# A helical minibinder against lumazine synthase, swap by swap

The starting design was a 73-residue minibinder with three helices, modelled against 6,7-dimethyl-8-ribityllumazine synthase from Methylocella silvestris.

Target sequence: MAIPRRSLTELDQNAAGAHFLIVEARYYDSIGAMLLAGAKAALERARASHELVSVPGALEIPIAIEIATDQAKRAGAPFAGAVALGCVIRGETYHFEIVAAESARALMQLAVAHKLPLGNGILTVDTEAQAEERADPDRGDKGGDAARAAVALHCLARRAGALS

Starting binder sequence: SEEEEILAIMFNHFMDSFYDAYSASGGSDSDDDDDAVYDFFSSIAADLFKKGLISAEEYEFFLRLLEEYLKER

Structure prediction before any mutation:
Amino acid sequence: MAIPRRSLTELDQNAAGAHFLIVEARYYDSIGAMLLAGAKAALERARASHELVSVPGALEIPIAIEIATDQAKRAGAPFAGAVALGCVIRGETYHFEIVAAESARALMQLAVAHKLPLGNGILTVDTEAQAEERADPDRGDKGGDAARAAVALHCLARRAGALS
Amino acid sequence: SEEEEILAIMFNHFMDSFYDAYSASGGSDSDDDDDAVYDFFSSIAADLFKKGLISAEEYEFFLRLLEEYLKER
Repeated sequence: MAIPRRSLTELDQNAAGAHFLIVEARYYDSIGAMLLAGAKAALERARASHELVSVPGALEIPIAIEIATDQAKRAGAPFAGAVALGCVIRGETYHFEIVAAESARALMQLAVAHKLPLGNGILTVDTEAQAEERADPDRGDKGGDAARAAVALHCLARRAGALS
Repeated sequence: SEEEEILAIMFNHFMDSFYDAYSASGGSDSDDDDDAVYDFFSSIAADLFKKGLISAEEYEFFLRLLEEYLKER
């Protein structure tokens, strides 16, 4: 049974004391800044803190999440979850499709294999205008949506752990 | 189960994010696009199962989620 999108992206949940990882790809600087602003605002509203890691492109995001989360676990201070932020805009079709498909594959594999609360805010669009609409915190706010999804998954996992 | 609920939530979030971005690219209106999406995500689930990273029960559940999602879009 699918859970409605509203329950993940529109919930104001309290995650005070939770520390999230944001991994961002800086290929499109202005789009990245908007995604990050939305994600930070959503985490602040949830009373969560964050650590930021920047990578060159969307293909680097999944490995950076894996490395950083593994290091945090070994240090005894695991992240509550992670937020992936990036933007891929269609140009030459084969390059776009490879970046979009392989980053999505790696993110899903990582999240499922490790049961990691993970919000996917990697935009894959045809134009910069579409990216701006989705990234703008006052419009699509997909960075905020990704952060809210990570928070919601973390809160669910926390409740499940308390019930075990 | 607890793990099935978490998998369903993550799966729906990824599919919603994927289709929001994919629809912006002009896809998702044809049955051919849905077949390609099914093949892509089902291969991810199969690989996770082959590697022992998910159970057979989780693998079958993943496929049900994928089929249900694509049927209801």

The binder's first helix made most of the contacts. Its Ile6, Ile9 and Met10 lay against the target's Leu153 and neighbouring nonpolar residues, Phe14 sat by the target's Leu107 and Met108, and His13 and Ser17 hydrogen-bonded to the backbone of target Asn120. The second helix ran along the target from Ala101 to Val112, while the third reached target Met108 and Lys115.

Every structure and every shift in binding described here came from computation, not experiment. Each variant was compared with the working design, the best one up to that point.

## 1. H13T/D47R

H13T/D47R was predicted to be deleterious, and the variant was dropped. The binder's His13 had lain against target Gly119 and Ala149 while bonding to the Asn120 backbone, and Asp47 had hydrogen-bonded to target Gln109. Threonine has a shorter reach than histidine, and arginine reverses aspartate's charge. Either might have mattered, but the variant could not be placed reliably on the target.

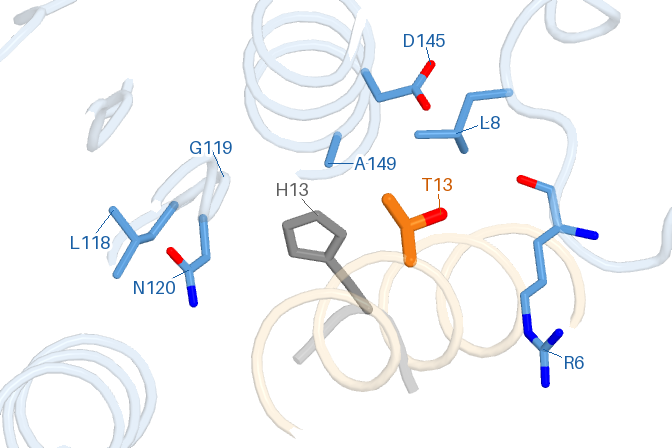
H13T, with the old side chain gray, the new one orange and target residues including Gly119, Asn120 and Ala149 blue. Throughout, dashed lines are the polar contacts of just the one model drawn; the text goes by what most predictions agree on, which may be fewer bonds.

## 2. F14Y/S17P/F41I

The prediction for F14Y/S17P/F41I was neutral, so the starting design stayed. The binder shifted on the target. Tyr14 bonded to the backbone of target Leu118 but lost phenylalanine's contacts with Leu107, Met108 and Ala111. Pro17 still touched target Asn120 without serine's hydrogen bond, and Ile41 kept the contact with target Met108. Gains and losses may have cancelled.

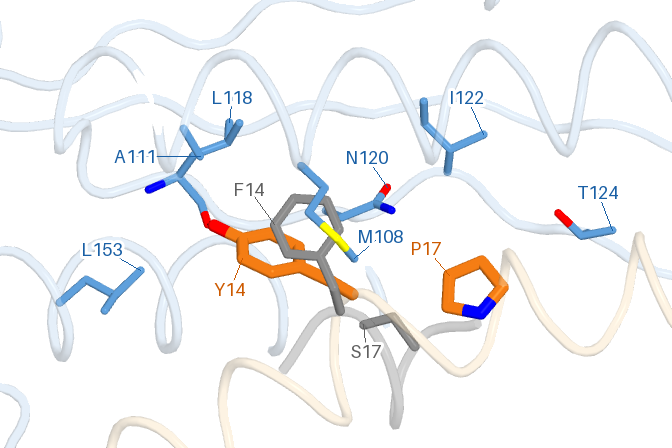
F14Y and S17P near target Met108, Leu118 and Asn120.

## 3. I44Y/F62Y

I44Y/F62Y came out as deleterious in the prediction and was discarded. Binder Ile44 had nestled among target Arg105, Met108 and Gln109, and Phe62 had also touched Met108. No dependable complex emerged for the variant. Extra bulk and hydroxyl groups may have suited this greasy patch poorly, though neither swap was tried alone.

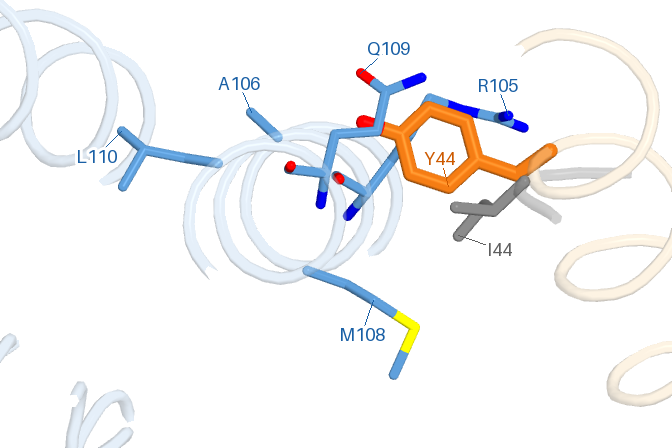
I44Y beside target Arg105, Met108 and Gln109, with the variant overlaid on the earlier design's pose.

## 4. S43E

S43E was predicted to be neutral and was not kept. Serine at this second-helix position only grazed target Arg105, and so did glutamate. An opposite charge nearby was not enough to produce a salt bridge.

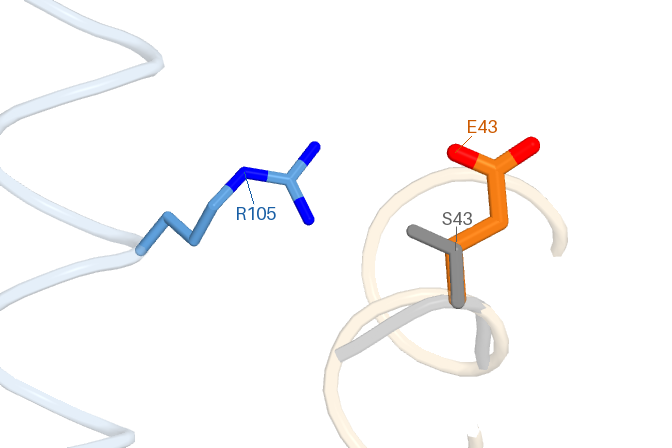
S43E next to target Arg105.

## 5. E5P

E5P, too, was neutral by prediction, leaving the working design unchanged. Neither side chain held a lasting contact with the target. Elsewhere, binder Asp20 gained a salt bridge to target Arg134, while Glu58 lost its bridge to target Lys115. Proline usually disturbs helices, but may have been tolerated so near the start of this one.

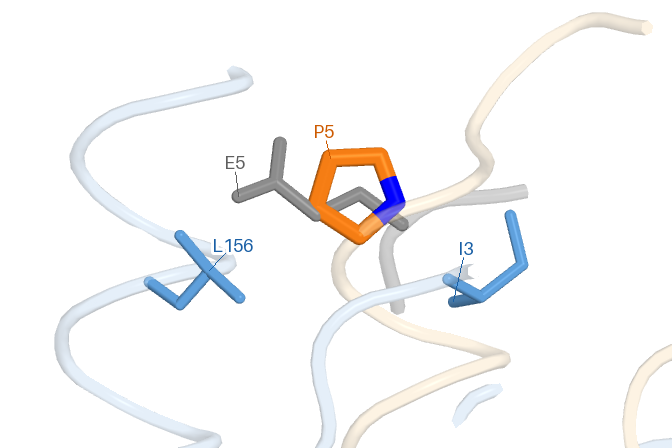
E5P with target Ile3 and Leu156.

## 6. L7E/S25K/F62L

L7E/S25K/F62L was predicted to be deleterious and was set aside. Binder Leu7 and Phe62 had covered target Val112 and Met108, respectively, and Ser25 had brushed target Asp126. The variant's position on the target was too uncertain to read new contacts. A charge beside Val112, a lysine near target Arg90 and the loss of the Phe62 ring were all possible causes.

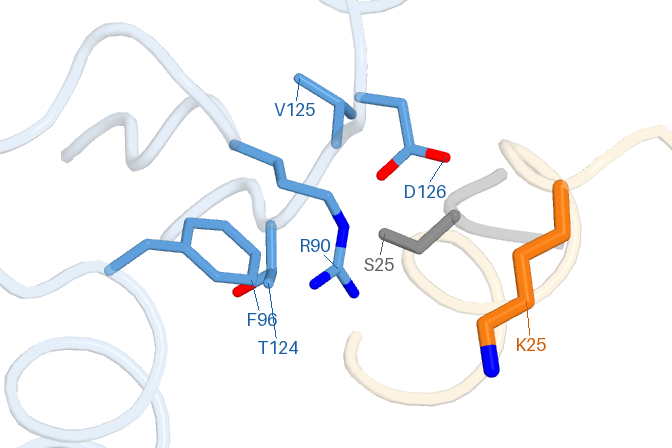
S25K near target Arg90, Phe96 and Asp126.

## 7. S17F

The computed effect of S17F was neutral, and serine stayed. Phenylalanine gave up the hydrogen bond to the backbone of target Asn120 and instead spread over Asn120, Gly121 and Lys142. The broader contact apparently made up for the lost bond, but no more.

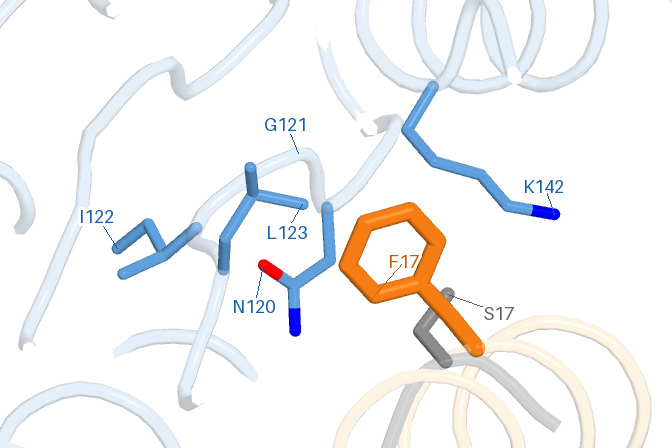
S17F beside target Asn120, Gly121 and Lys142.

## 8. Y69E

Y69E was predicted to be beneficial and entered the working design. In the binder's third helix, Tyr69 had made no lasting target contact, whereas glutamate formed a salt bridge with target Arg5. The first helix also adjusted: Met10 reached target Lys115 and Leu116, while Ser17 lost its hydrogen bond and Asp20 its bridge to target Lys142. With so much moving, the gain could not be assigned to the new charge pair.

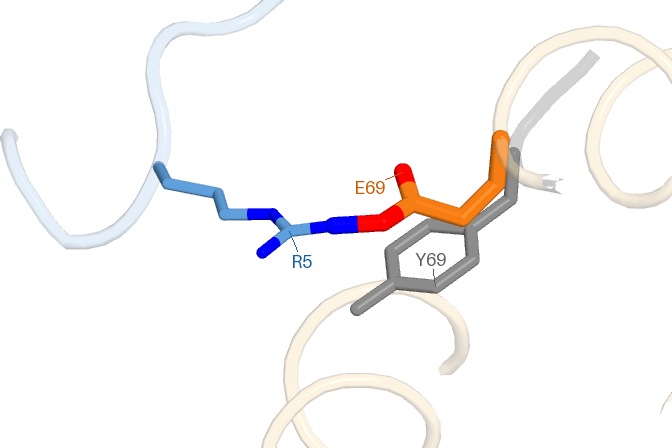
Y69E and target Arg5.

## 9. I6W

For I6W the prediction was beneficial, and the swap was carried forward. Binder Ile6 had touched target Leu156 and Ala157. Tryptophan stretched across Lys115, Leu116, Pro117, Leu153 and Leu156 and hydrogen-bonded to the Leu153 backbone, while nearby binder Met10 moved from Lys115 and Leu116 to Leu118. The large ring probably filled a mostly nonpolar site that isoleucine had left partly open, with its NH offering a polar anchor.

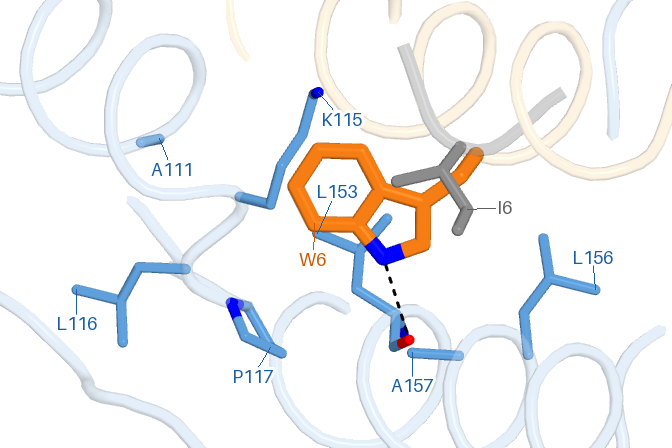
I6W among target Lys115, Leu116, Pro117, Leu153 and Leu156.

## 10. E5H/F14Y/S17D

E5H/F14Y/S17D was predicted to be strongly deleterious and was rejected. His5 only skimmed target Leu156, against which Glu5 had by now settled. Tyr14 kept phenylalanine's contacts and bonded to the target's Leu118 backbone, and Asp17 replaced a faint touch on target Asn120 with a salt bridge to Lys142.

Meanwhile, binder Trp6 lost target Pro117, and Met10 traded Ala111 and Leu118 for Val112. The new polar bonds may have come at the expense of nonpolar fit, though no single swap could be blamed.

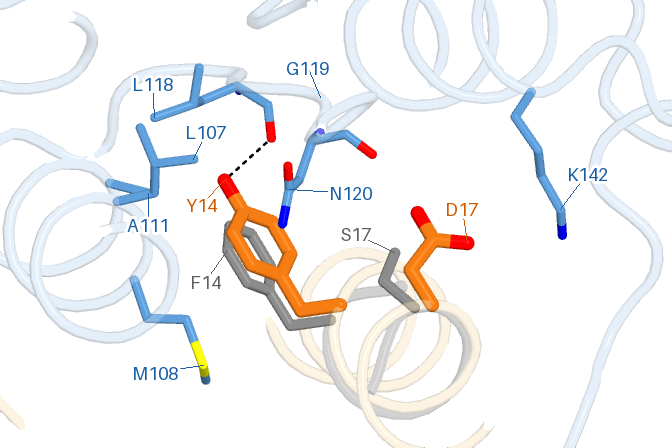
F14Y and S17D near target Leu118, Asn120 and Lys142.

## 11. S17N/S25L/F40Y

S17N/S25L/F40Y was predicted to be beneficial, and all three swaps were adopted. Asn17 restored the hydrogen bond to the backbone of target Asn120. Where Ser25 had only brushed target Arg90 and Asp126, leucine rested against both and against Phe96 and Val125. Tyr40 gave up phenylalanine's contact with target Ala104 but stayed on Ala101 and Arg105 and bonded to their backbone. Each change made chemical sense, though their shares of the gain were unknown.

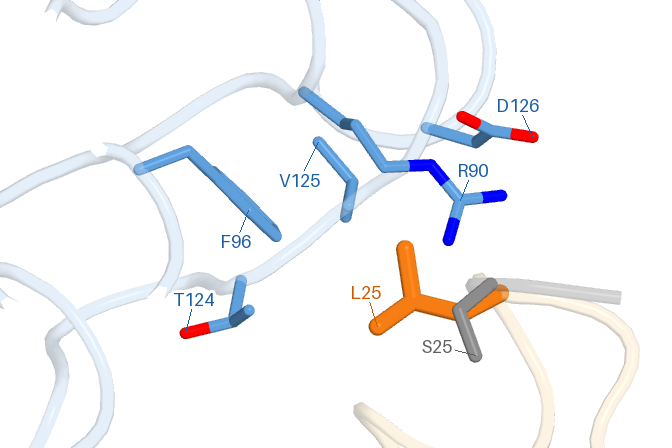
S25L among target Arg90, Phe96, Val125 and Asp126.

## 12. L53V

A neutral outcome was predicted for L53V, which was not retained. From the binder's loop after the second helix, valine touched target Ala113 just as leucine had. That small contact apparently did not need the longer side chain.

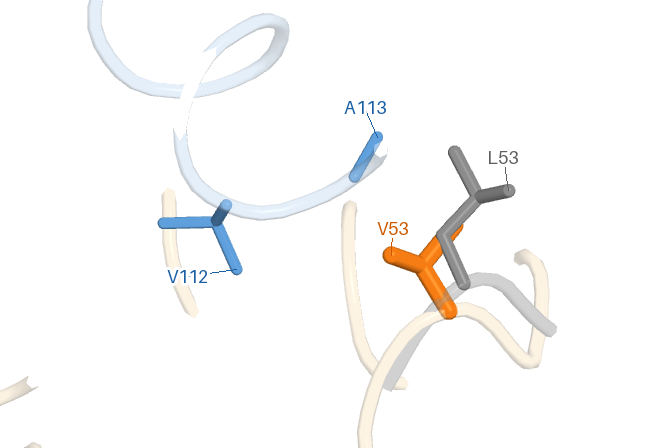
L53V beside target Val112 and Ala113.

## 13. A8E/L53S

A8E/L53S, predicted to be beneficial, gave the next working design. Binder position 8 stayed clear of the target before and after. Ser53 kept the contact with target Ala113, which binder Leu48 now also reached.

The salt bridges from binder Glu3 to target Lys115 and from Glu69 to target Arg5 disappeared, as did a close approach of like charges between binder Arg73 and that same arginine. These mixed changes did not clearly explain the gain.

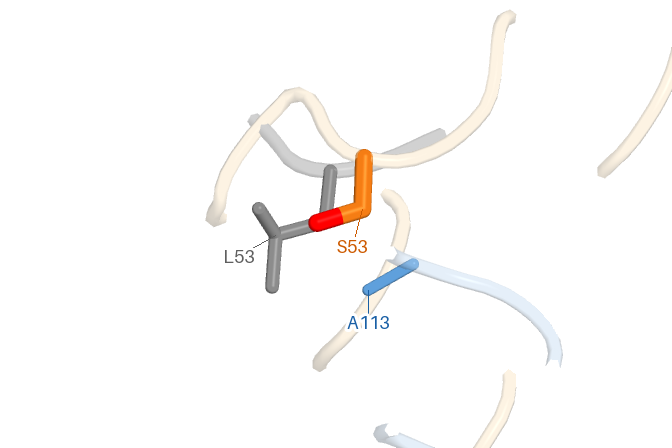
L53S next to target Ala113.

## 14. M10L

M10L was neutral in the prediction, so methionine remained. Leucine sat against the same target residues, Ala111 and Leu153, suggesting that either nonpolar side chain fitted. The binder's second helix lost the Asp47 bond to target Gln109 and the Leu48 contact with Ala113, at no evident cost.

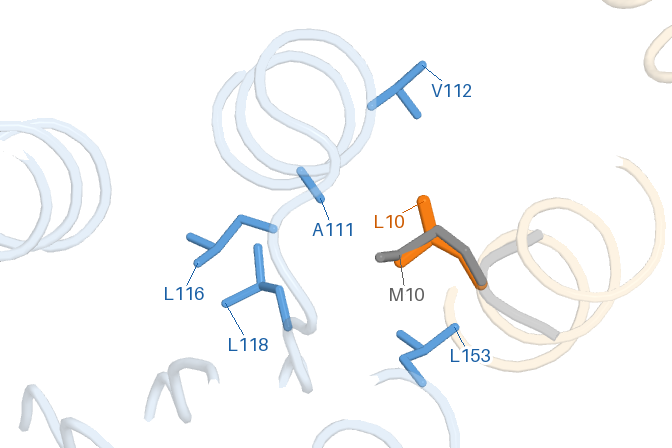
M10L between target Ala111 and Leu153.

## 15. M10L/D34H/E58L

M10L/D34H/E58L was predicted to be beneficial and was carried forward whole. Leu10 again matched methionine's contacts, and binder position 34 had no lasting target contact with either side chain. Leu58 gave up the salt bridge to target Lys115, which binder Glu3 took over. Binder Phe11 regained target Met108, while Phe62 lost target Val112.

Since M10L alone had been neutral, the gain probably involved the other swaps, although neither new side chain held a contact that would explain it.

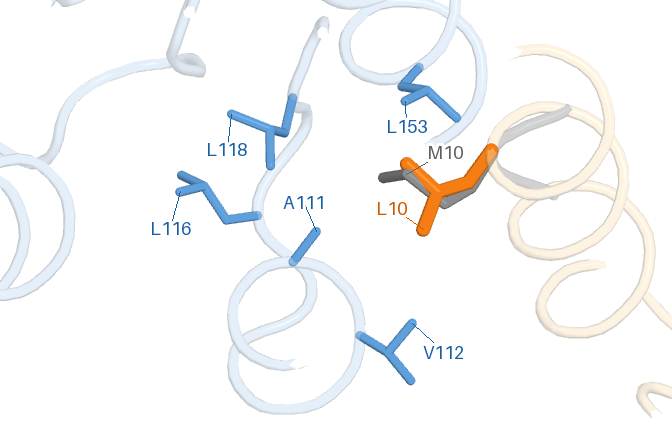
M10L with target Ala111, Val112 and Leu153.

## 16. D29T/I54L

The pair D29T/I54L was predicted to be neutral and was left behind. Both swaps lay in binder loops. Position 29 stayed off the target, while Leu54 made firmer contact with target Val112 than isoleucine had. That may have been offset by binder Phe11 leaving target Met108 and Leu48 leaving Ala113.

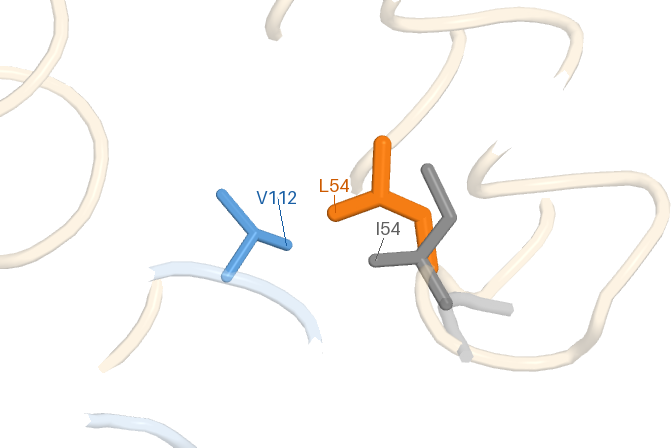
I54L beside target Val112.

## 17. E69R

E69R had a neutral predicted effect, and glutamate stayed. By now binder Glu69 only grazed target Arg5. Arginine lay against it, bringing like charges together, but binder Glu72 formed a salt bridge to Arg5 and may have compensated. A negative charge at position 69 therefore seemed dispensable, and the earlier gain there may have owed something to removing tyrosine.

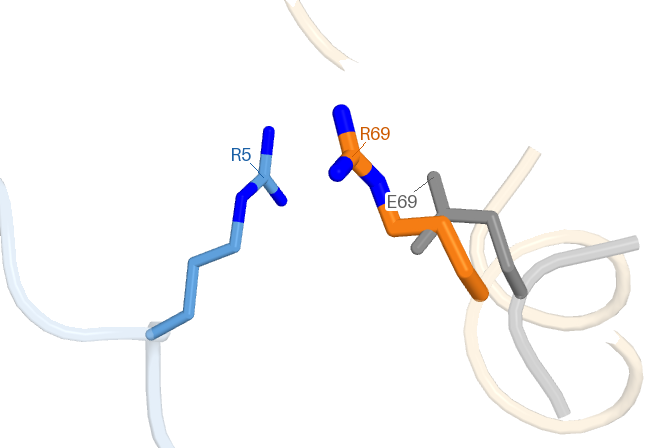
E69R and target Arg5.

## 18. N17D/A21E

N17D/A21E was predicted to be deleterious and was not adopted. Asp17 exchanged the bond to the target's Asn120 backbone for a salt bridge with Lys142. Glu21 touched target Thr124 as alanine had, and binder Phe11 lost target Met108.

Unlike asparagine, aspartate cannot donate a side-chain hydrogen bond. Yet phenylalanine had been tolerated here without that bond, so the cost may have lain in bringing charge into the interface at either position.

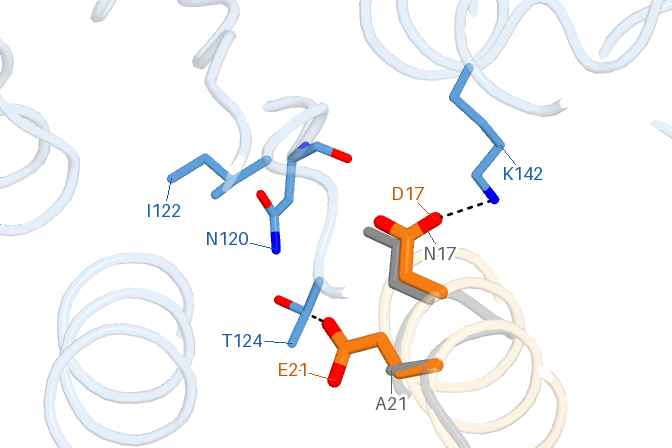
A21E and N17D near target Asn120, Thr124 and Lys142.

## 19. E8I/F11K/L48P

The prediction for E8I/F11K/L48P was strongly deleterious, and the working design stood. Binder position 8 remained off the target. Lys11 abandoned phenylalanine's contact with target Met108 and put a positive charge near target Arg5. Pro48 kept target Val112 and Ala113 but lost Gln109, which binder Ile44 picked up. Charge repulsion and a proline well into the second helix were both plausible causes.

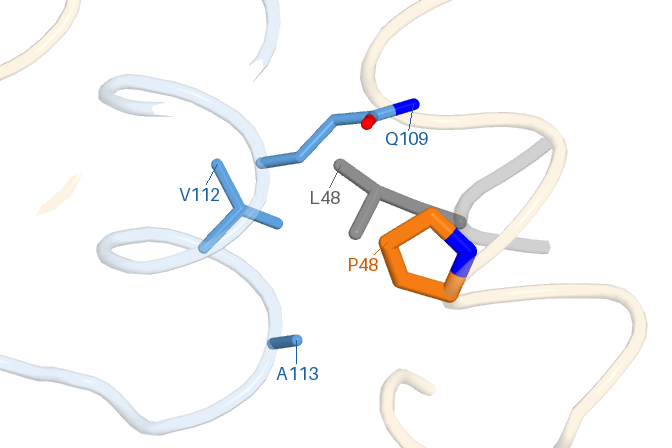
L48P beside target Gln109, Val112 and Ala113.

## The final design and what this target wants

The best design overall was variant 15, carrying I6W/A8E/M10L/S17N/S25L/D34H/F40Y/L53S/E58L/Y69E. It was predicted to be far better than the start, with a confidently modelled interface.

Final binder sequence: SEEEEWLEILFNHFMDNFYDAYSALGGSDSDDDHDAVYDYFSSIAADLFKKGSISAELYEFFLRLLEEELKER

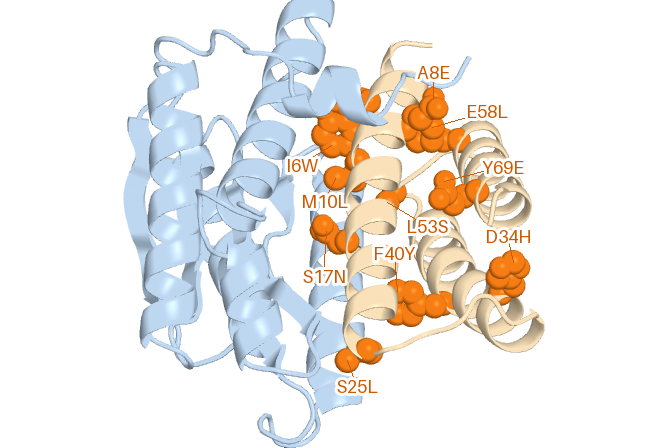
The whole final complex, with the target pale blue, the binder pale orange and side chains that differ from the start shown as orange spheres.

The predictions favored a first helix with a continuous nonpolar face. The clearest single lesson was tryptophan at binder position 6, spanning the target from Lys115 and Pro117 to Leu153 and Leu156. Leucine or methionine served at position 10. Around target Met108, the best design kept Phe11, Phe14, Phe41, Ile44 and Phe62, with Leu48 on nearby Val112.

They also favored uncharged polar groups where the target's backbone was within reach: binder His13 and Asn17 at Asn120, and Tyr40 at Ala101 and Arg105. Leucine at position 25 extended the interface to target Phe96 and Val125. The support for Asn17, Leu25 and Tyr40 was shared, since they arrived together. Binder positions 43, 53 and 69 tolerated different side chains, and new salt bridges were an unreliable guide to improvement.

The predictions argued against aspartate at binder position 17, charges in place of Leu7, Phe11, Ala21 or Ser25, proline at position 48, and replacing His13, Ile44, Asp47 or Phe62 with the residues tried. All of those warnings came from combined swaps, so they marked risks without singling out a cause.